# Fitting a minibinder to a Bacillota dephospho-CoA kinase/accessory domain protein

The binder covers a largely hydrophobic surface of strands, a neighboring helix and the N-terminal loop. It belongs to the dephospho-CoA kinase/protein folding accessory domain-containing protein from Bacillota. Every structure and outcome here is computed, not measured.

Target sequence: MTTIFVRINHIGSTSVEGLIAKPTIDILLELPKDYAVNDIAQLLQNDEWILMQKDDKQRTLDLGKGYTPNGFAEKVYHLHVKPLGDWNELYFRDYLRQYPNVARQYEALKLGLKEYFEHNRDAYTYAKSDFVMEQSQKAKLEFAGRYLPPEH

Starting binder, 72 residues: QEEERRRRIKVFLIRFAIYLFILGLENKEDSEEAARIILILIRQVNDEDEEELEEEFESYKEFFEEFEEYPQ

Here is the predicted structure of the unmutated complex.
């Protein structure tokens, strides 16, 4: 399949101004659905990215980069390479940007869950994922079609 | 030969687009537009007139100075 549309976006908590976040900058790179996954993975590893995960079923890559020429970076970058799609991460980002009260709820949830569930990581992960899924669904209803690939 | 050269150009453009995007995040410029333009060039590498492709690539030459040279 030869698509003419690709995109790159800042996502995650650092993409929302004023939201407390780890110093991890998440980047979503969407490539044509038929992109050569292994070639891209090798390319990025040759360019100082560390391959953290490769999902052959979903054809996605997750890579990290955290060093400057002087050894330690002030920021860590996580690059998420995915086929062109209608990804929740973009809708969630836009929703938090538009609704600061929802962004503050997310921030409070993360801080409170971290403190209460230090010894119960599964409950923490489930509660956070449930919030993200719920708000992403609301965002998809409100922003319907915003990130649909152009081919539809 | 030509297919390998086109592959190397696409590889270079992907690396460059990521570089421009990160640079824009640090400098608060609209790096998404610049990166998106570079990614559009990737799709055109296979069938594009090489002269036209080189003209588009040349317009971003100032950013290449901090990056590896454009592959031949």

Two binder helices form the interface. Each trial modifies the current lead, the best design so far. Residues belong to the binder unless marked as the target's.

## Trial 1: V11K/E29V/N46Q

V11, in the first helix, rests on target L43. Loop residue E29 and second-helix N46 have no steady contacts. Claim: this variant binds better than the starting design. Agree or disagree?

Prediction: Agree, it should bind better, and it becomes the current lead.

The binder shifts, and L39 leaves target V6 and R7. K11 still meets target L43, while V29 stays free. Q46 packs against target I4 and F5 and hydrogen-bonds to their backbone. Glutamine's extra reach may help, though no replacement is tested alone.

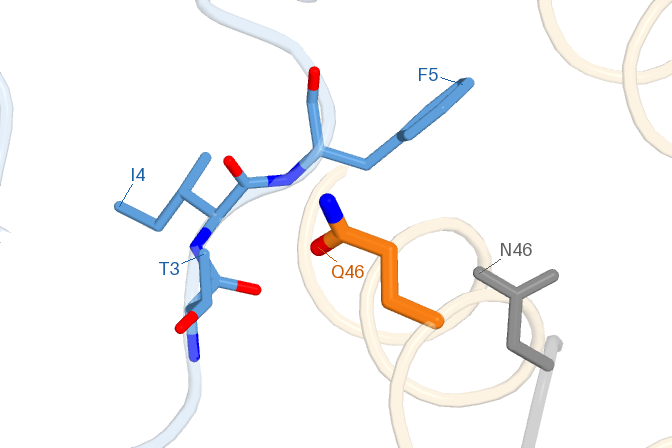
N46Q near target T3, I4 and F5, with the old binder overlaid on the new pose (old side chain gray, new orange, target blue). In every panel, a dashed line is a polar contact in that particular model; only those that persist from model to model count as bonds in the text.

## Trial 2: E32D/A35S

Both positions lie in the second helix, without lasting target contacts. Can I order this pair without worrying about losing binding?

Prediction: Yes, binding should improve greatly. Both replacements join the current lead.

Neither new residue makes a steady contact, and E68 comes near the like-charged target D47. The contacts do not explain the gain.

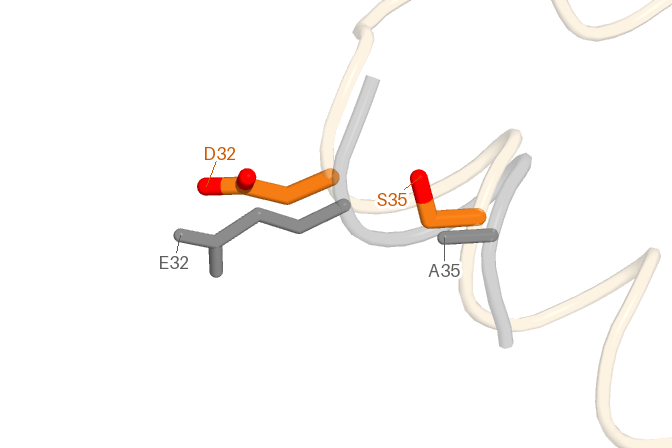
E32D/A35S, with no target residue close enough to draw.

## Trial 3: F21M/E26K/E48L

In the first helix, F21 lies against target I8, N9, H10 and I27, and E26 hydrogen-bonds to target Y77. Loop residue E48 is free. Will these replacements strengthen or weaken binding?

Prediction: They should weaken it sharply.

No reliable pose emerges. Losing both a broad ring and a hydrogen-bond acceptor is a plausible cause.

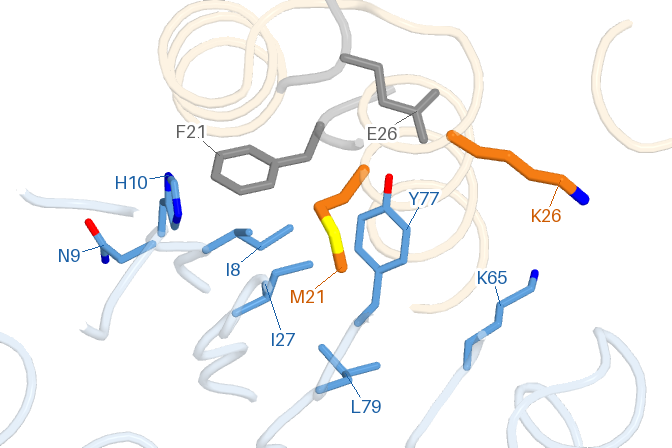
F21M/E26K near target I8, N9, H10, I27 and Y77.

## Trial 4: F21V/E48I

F21 spans target I8 to H10 and I27, whereas E48 has no regular partner. Claim: this variant outperforms the current lead. Agree or disagree?

Prediction: Disagree; expect much weaker binding.

The binder's placement becomes uncertain. Valine is hydrophobic but probably too small to replace the ring, although E48I may contribute.

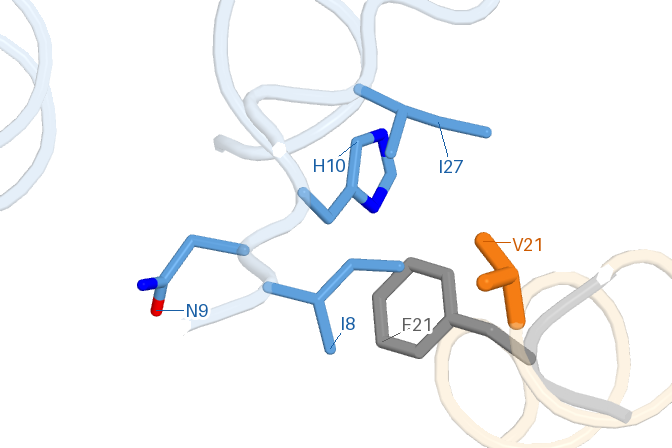
F21V beside target I8, N9, H10 and I27.

## Trial 5: E3M/F21Q/I22F/I42T

Next to F21 and its strand patch, I22 touches target I27, W49 and Y77. Second-helix I42 meets target V6, and E3 is free. Can I order these without risking binding?

Prediction: No, binding likely drops steeply.

The complex is poorly defined. Two hydrophobic contacts turn polar, and phenylalanine may crowd position 22.

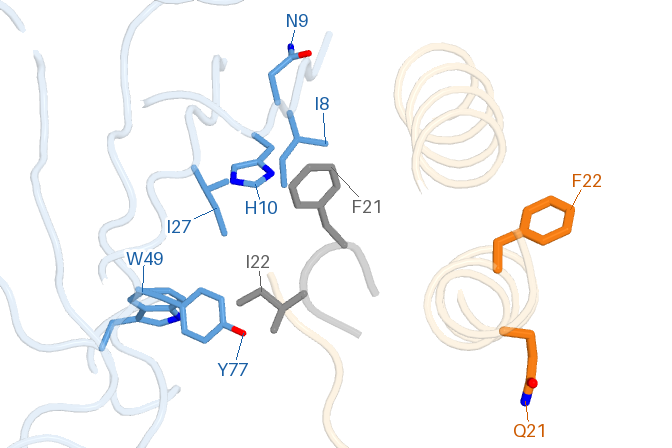
F21Q/I22F overlaid on the earlier pose, near target I8, H10, I27, W49 and Y77.

## Trial 6: K11R/I18M/F21P/L25M

Along the first helix, K11 touches target L43, I18 target L29 and W49, F21 its strand patch, and L25 target H10 and I27. Does binding strengthen or weaken?

Prediction: It should weaken greatly.

No dependable arrangement appears. Proline is a natural suspect, since it removes the ring and disrupts helical hydrogen bonding.

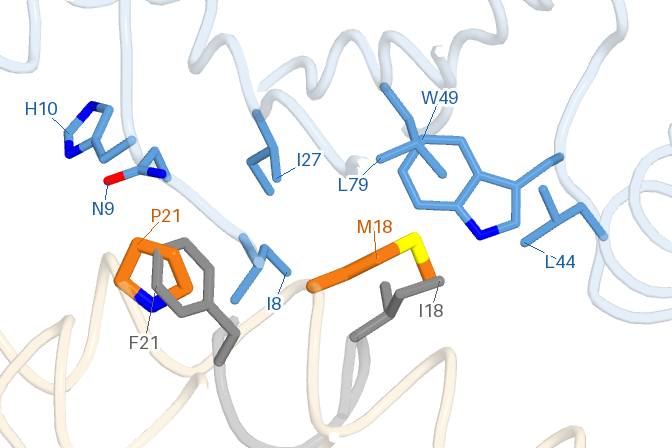
I18M/F21P near target I8, H10, I27 and W49.

## Trial 7: K10R/I14L/R15Y/E48D

First-helix I14 contacts target L31, and R15 lies on target L43 and forms a salt bridge with target D47. K10 and E48 are free. Claim: this variant binds better. Agree or disagree?

Prediction: Disagree; it should bind far worse.

Its position is unresolved. Tyrosine cannot form the salt bridge, and leucine branches differently from isoleucine; either could matter.

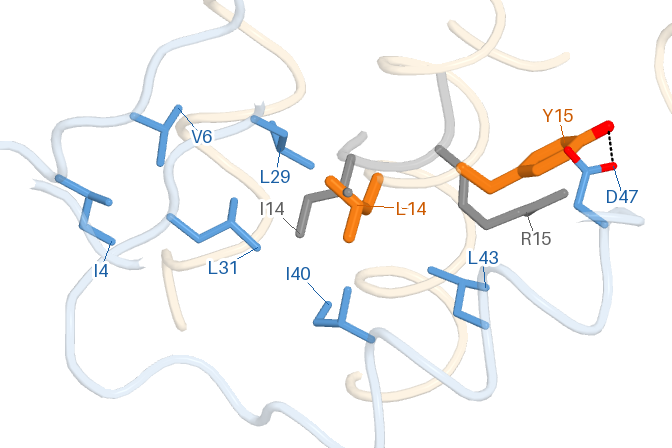
R15Y/I14L near target L31, I40, L43 and D47.

## Trial 8: E3Y/I18Y/Q46F

I18 sits against target L29 and W49. Q46 covers target T3 to F5, hydrogen-bonding to the target I4 backbone. E3 is free. Is this order safe for binding?

Prediction: No, a large loss is likely.

The model finds no convincing pose. Tyrosine may overfill position 18, and phenylalanine cannot supply glutamine's hydrogen bond.

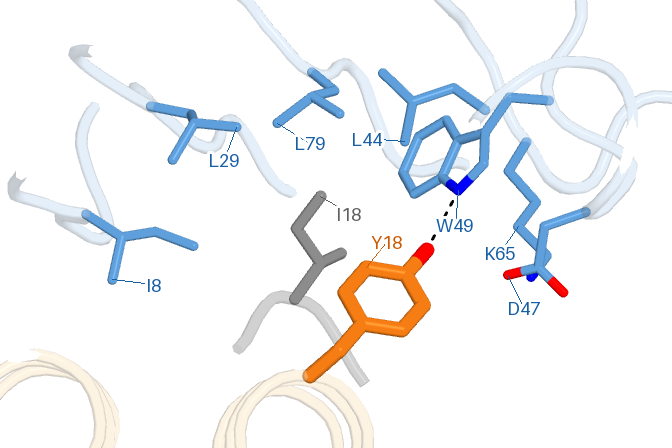
I18Y near target L29, L44, W49 and L79.

## Trial 9: K11T/I22Y/E26Q

K11 touches target L43, I22 meets target I27, W49 and Y77, and E26 hydrogen-bonds to that tyrosine. Should binding strengthen or weaken?

Prediction: It should weaken severely.

The docking is uncertain. A ring at position 22 again accompanies a loss, suggesting limited room, though the other replacements cloud that inference.

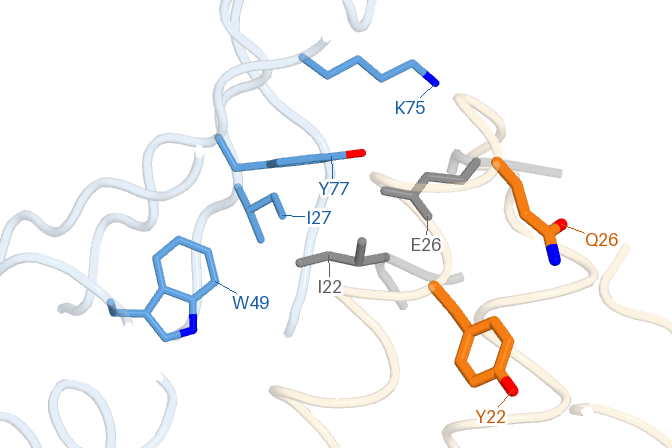
I22Y/E26Q overlaid on the earlier pose, near target I27, W49 and Y77.

## Trial 10: R6L/I18M/I42F

I18 packs against target L29 and W49, and I42 against target V6. First-helix R6 has no steady partner. Claim: this set improves on the current lead. Agree or disagree?

Prediction: Disagree; binding should be much poorer.

No trustworthy pose results. All the new residues are hydrophobic, so shape may count for more than greasiness here.

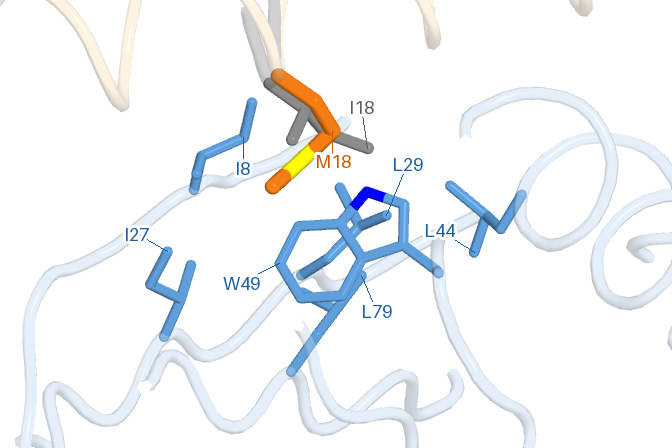
I18M near target L29, L44, W49 and L79.

## Trial 11: I18W/L25Y/Q46S

I18 contacts target L29 and W49, L25 target H10 and I27, and Q46 the target's N-terminal loop. Can I order these and keep binding?

Prediction: No, binding should fall heavily.

The binder finds no clear seat. Two larger rings may crowd the strands, while serine may fall short of the loop.

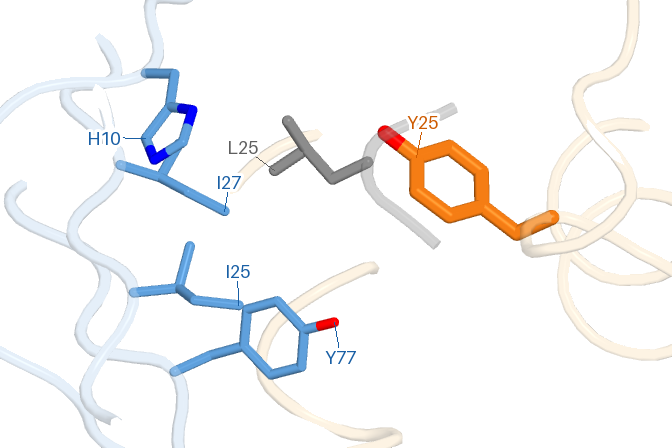
L25Y overlaid on the earlier pose, near target H10, I25, I27 and Y77.

## Trial 12: E3P/R6K/Q46Y

E3 and R6 are free, while Q46 holds target T3 to F5 through packing and a backbone hydrogen bond. Will binding strengthen or weaken?

Prediction: It should weaken substantially.

P3 and K6 remain free, and Y46 meets target I4 and P32 without the hydrogen bond. The binder moves: I14 gains target L43, but I18 leaves target W49 and E26 stops packing against target Y77. The ring may pull the helices out of position.

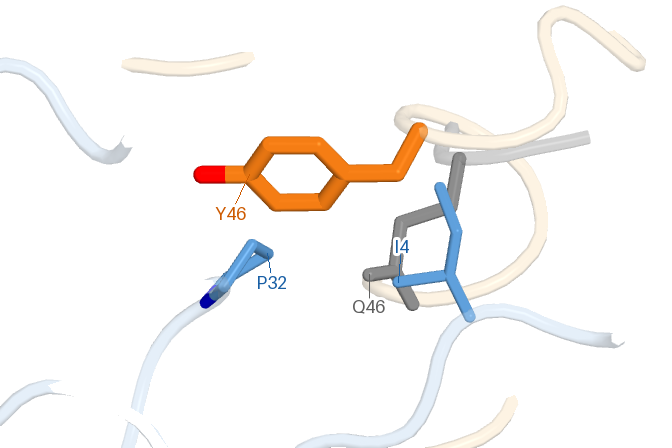
Q46Y near target I4 and P32, with the old binder overlaid on the new pose.

## Trial 13: K10L/R15K

K10 lacks steady contacts, and R15 touches target L43 and pairs with target D47. Claim: this is the better binder. Agree or disagree?

Prediction: Disagree; it should be far weaker.

L10 finds no partner, and K15 keeps only target L43. The pose changes, costing E26 its packing on target Y77. Lysine preserves the charge but perhaps not the reach that this pose needs.

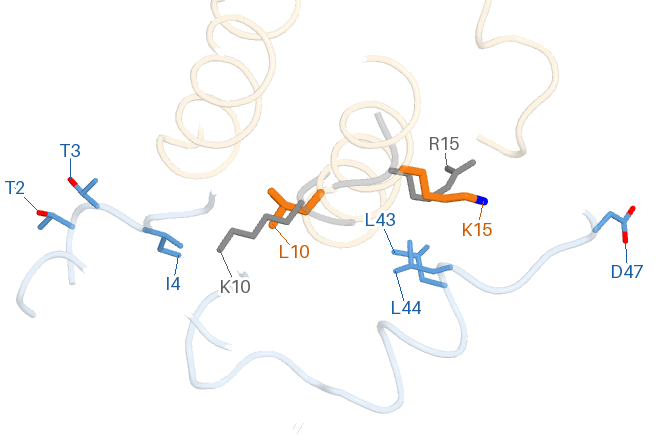
R15K/K10L near target I4, L43 and D47.

## Trial 14: E3R/E26K

E3 is free, while E26 leans on target Y77 and hydrogen-bonds to it. Can I order both without sacrificing binding?

Prediction: No, expect a major drop.

No pose is credible. Lysine cannot accept the tyrosine's hydrogen bond, making E26K the likelier cause.

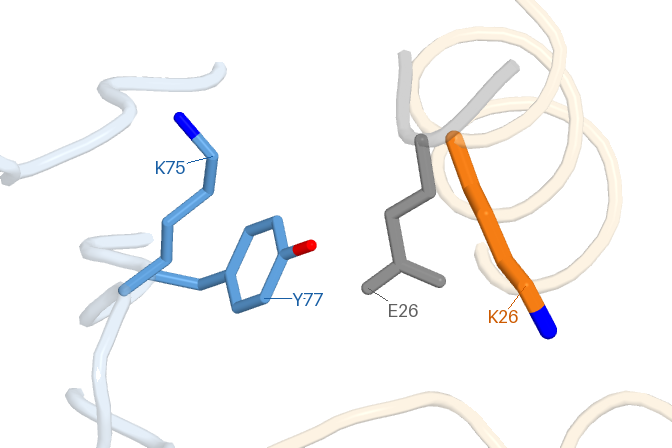
E26K beside target K75 and Y77.

## Trial 15: R15H/L25Q/I42F

R15 engages target L43 and D47, L25 target H10 and I27, and I42 target V6. Does this variant strengthen or weaken binding?

Prediction: It should weaken it.

The binder repositions. H15 hydrogen-bonds to target N46 and the backbone of target L43 and L44. Q25 retains only target H10, and F42 moves onto target L31, P32, Y35 and I40. Meanwhile I14, I18 and I22 lose target L31, L29 and W49, respectively. The new contacts apparently cannot repay that central packing.

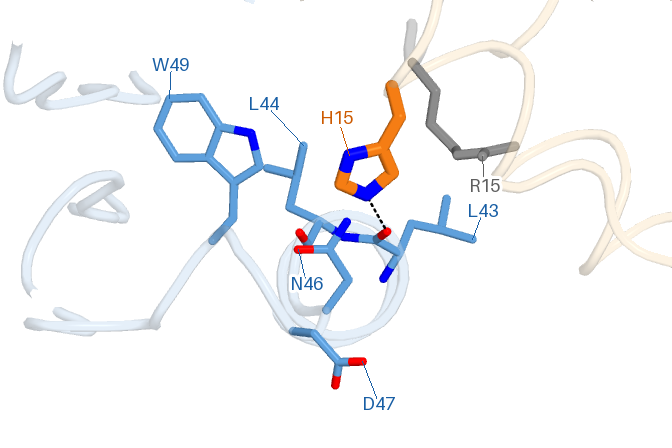
R15H near target L43, L44, N46, D47 and W49.

## Trial 16: K10E/I14Q/I18L/F21M

K10 is free. I14 touches target L31, I18 target L29 and W49, and F21 target I8 to H10 and I27. Claim: this variant beats the current lead. Agree or disagree?

Prediction: Disagree; it should bind much less well.

Its placement is unreliable. Reshaping successive helical turns, and making one polar, probably spoils the hydrophobic face.

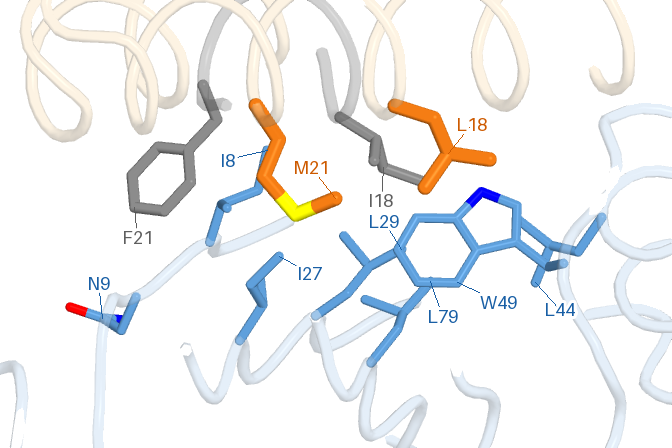
F21M/I18L near target I8, I27, L29 and W49.

## Trial 17: R15N/F21Q/I22L

R15 pairs with target D47, while F21 and I22 flank target I27. Can I order these with binding intact?

Prediction: No, a steep decline is likely.

The complex remains unresolved. As in every F21 variant, losing the ring may be decisive, though other residues change too.

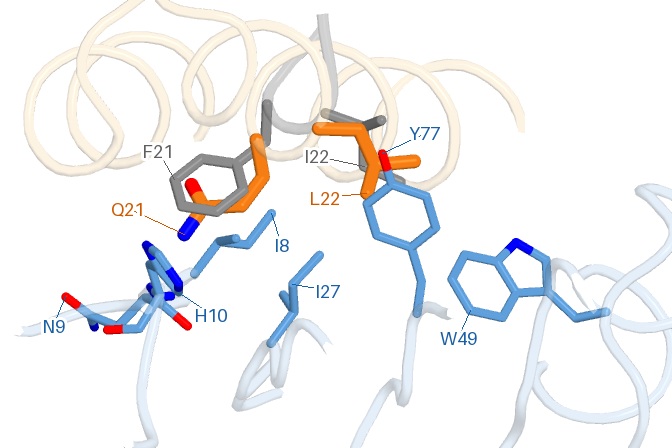
F21Q/I22L near target I8, H10, I27, W49 and Y77.

## Trial 18: R6Y/K10L/L39E/I42V

R6, K10 and second-helix L39 have no steady contacts, and I42 touches target V6. Will binding strengthen or weaken?

Prediction: It should strengthen. The whole set joins the current lead.

Y6 and L10 cover target I4, with L10 also reaching target P32. E39 meets target F5, and V42 keeps target V6. In the shifted pose, I9 and L13 also contact target I4, and I14 gains target I40. Burying the N-terminal loop may outweigh R15's lost salt bridge and L25's loss of target H10. K10L also appears in trial 13, so its value may depend on its neighbors.

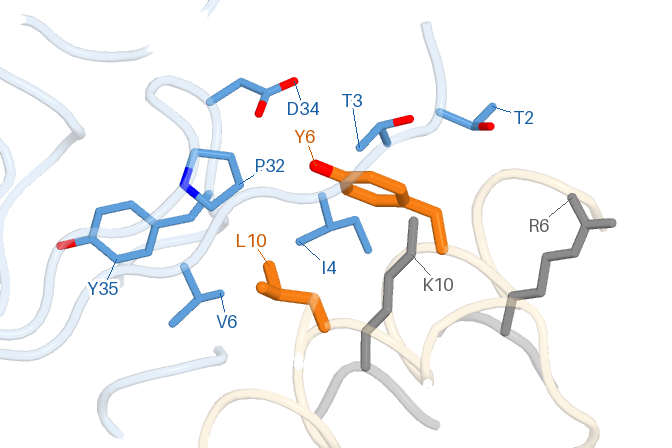
K10L/R6Y near target T3, I4, V6 and P32.

## Trial 19: L25M/K28G

L25 now only grazes target H10 and I25, and loop residue K28 is free. Claim: this variant binds better than the current lead. Agree or disagree?

Prediction: Disagree; it should be about equal, so neither replacement is kept.

M25 packs against target H10, I25 and I27, G28 stays free, and R15 regains its salt bridge. The contacts do not explain the tie.

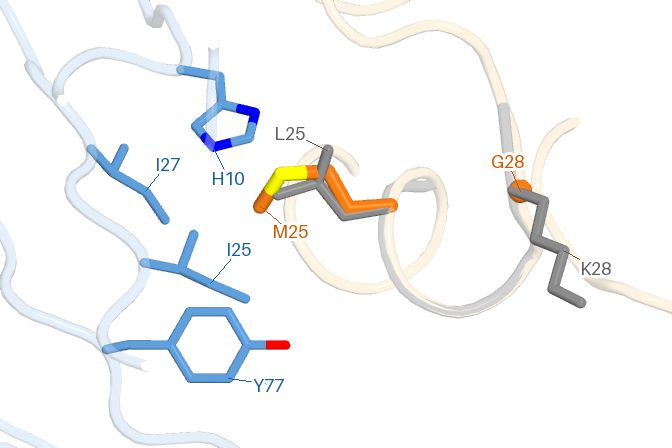
L25M/K28G near target H10, I25, I27 and Y77.

## The resulting design

The overall best comes from trial 18 and also carries the replacements of trials 1 and 2. It has a confidently modelled interface and is predicted to bind far better than the start.

Final sequence: QEEERYRRILKFLIRFAIYLFILGLENKVDSDEASRIIEILVRQVQDEDEEELEEEFESYKEFFEEFEEYPQ

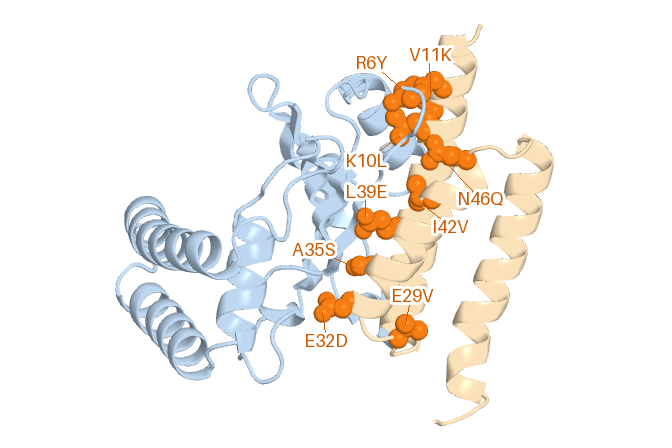
The final complex, target pale blue and binder pale orange, with side chains that differ from the start as orange spheres.

## What this target wants

The predictions favor a hydrophobic first-helix face: branched I14, I18 and I22 over target L31, L29, I27 and W49, and aromatic F21 across target I8 to H10. They also favor enclosing target I4 with Y6, I9, L10 and L13, with compact V42 on target V6.

Polar partners border this core. E26 hydrogen-bonds to target Y77, and Q46 to the target I4 backbone. In the final model, D32 forms a salt bridge with target R97, and S35 hydrogen-bonds to target N9 and the target I8 backbone. Arginine is favored at position 15, although its salt bridge appears dispensable.

The predictions argue against replacing F21, putting rings at 18, 22 or 46, or reversing the charge at 26. Since replacements always come in groups, each single-position preference remains an inference.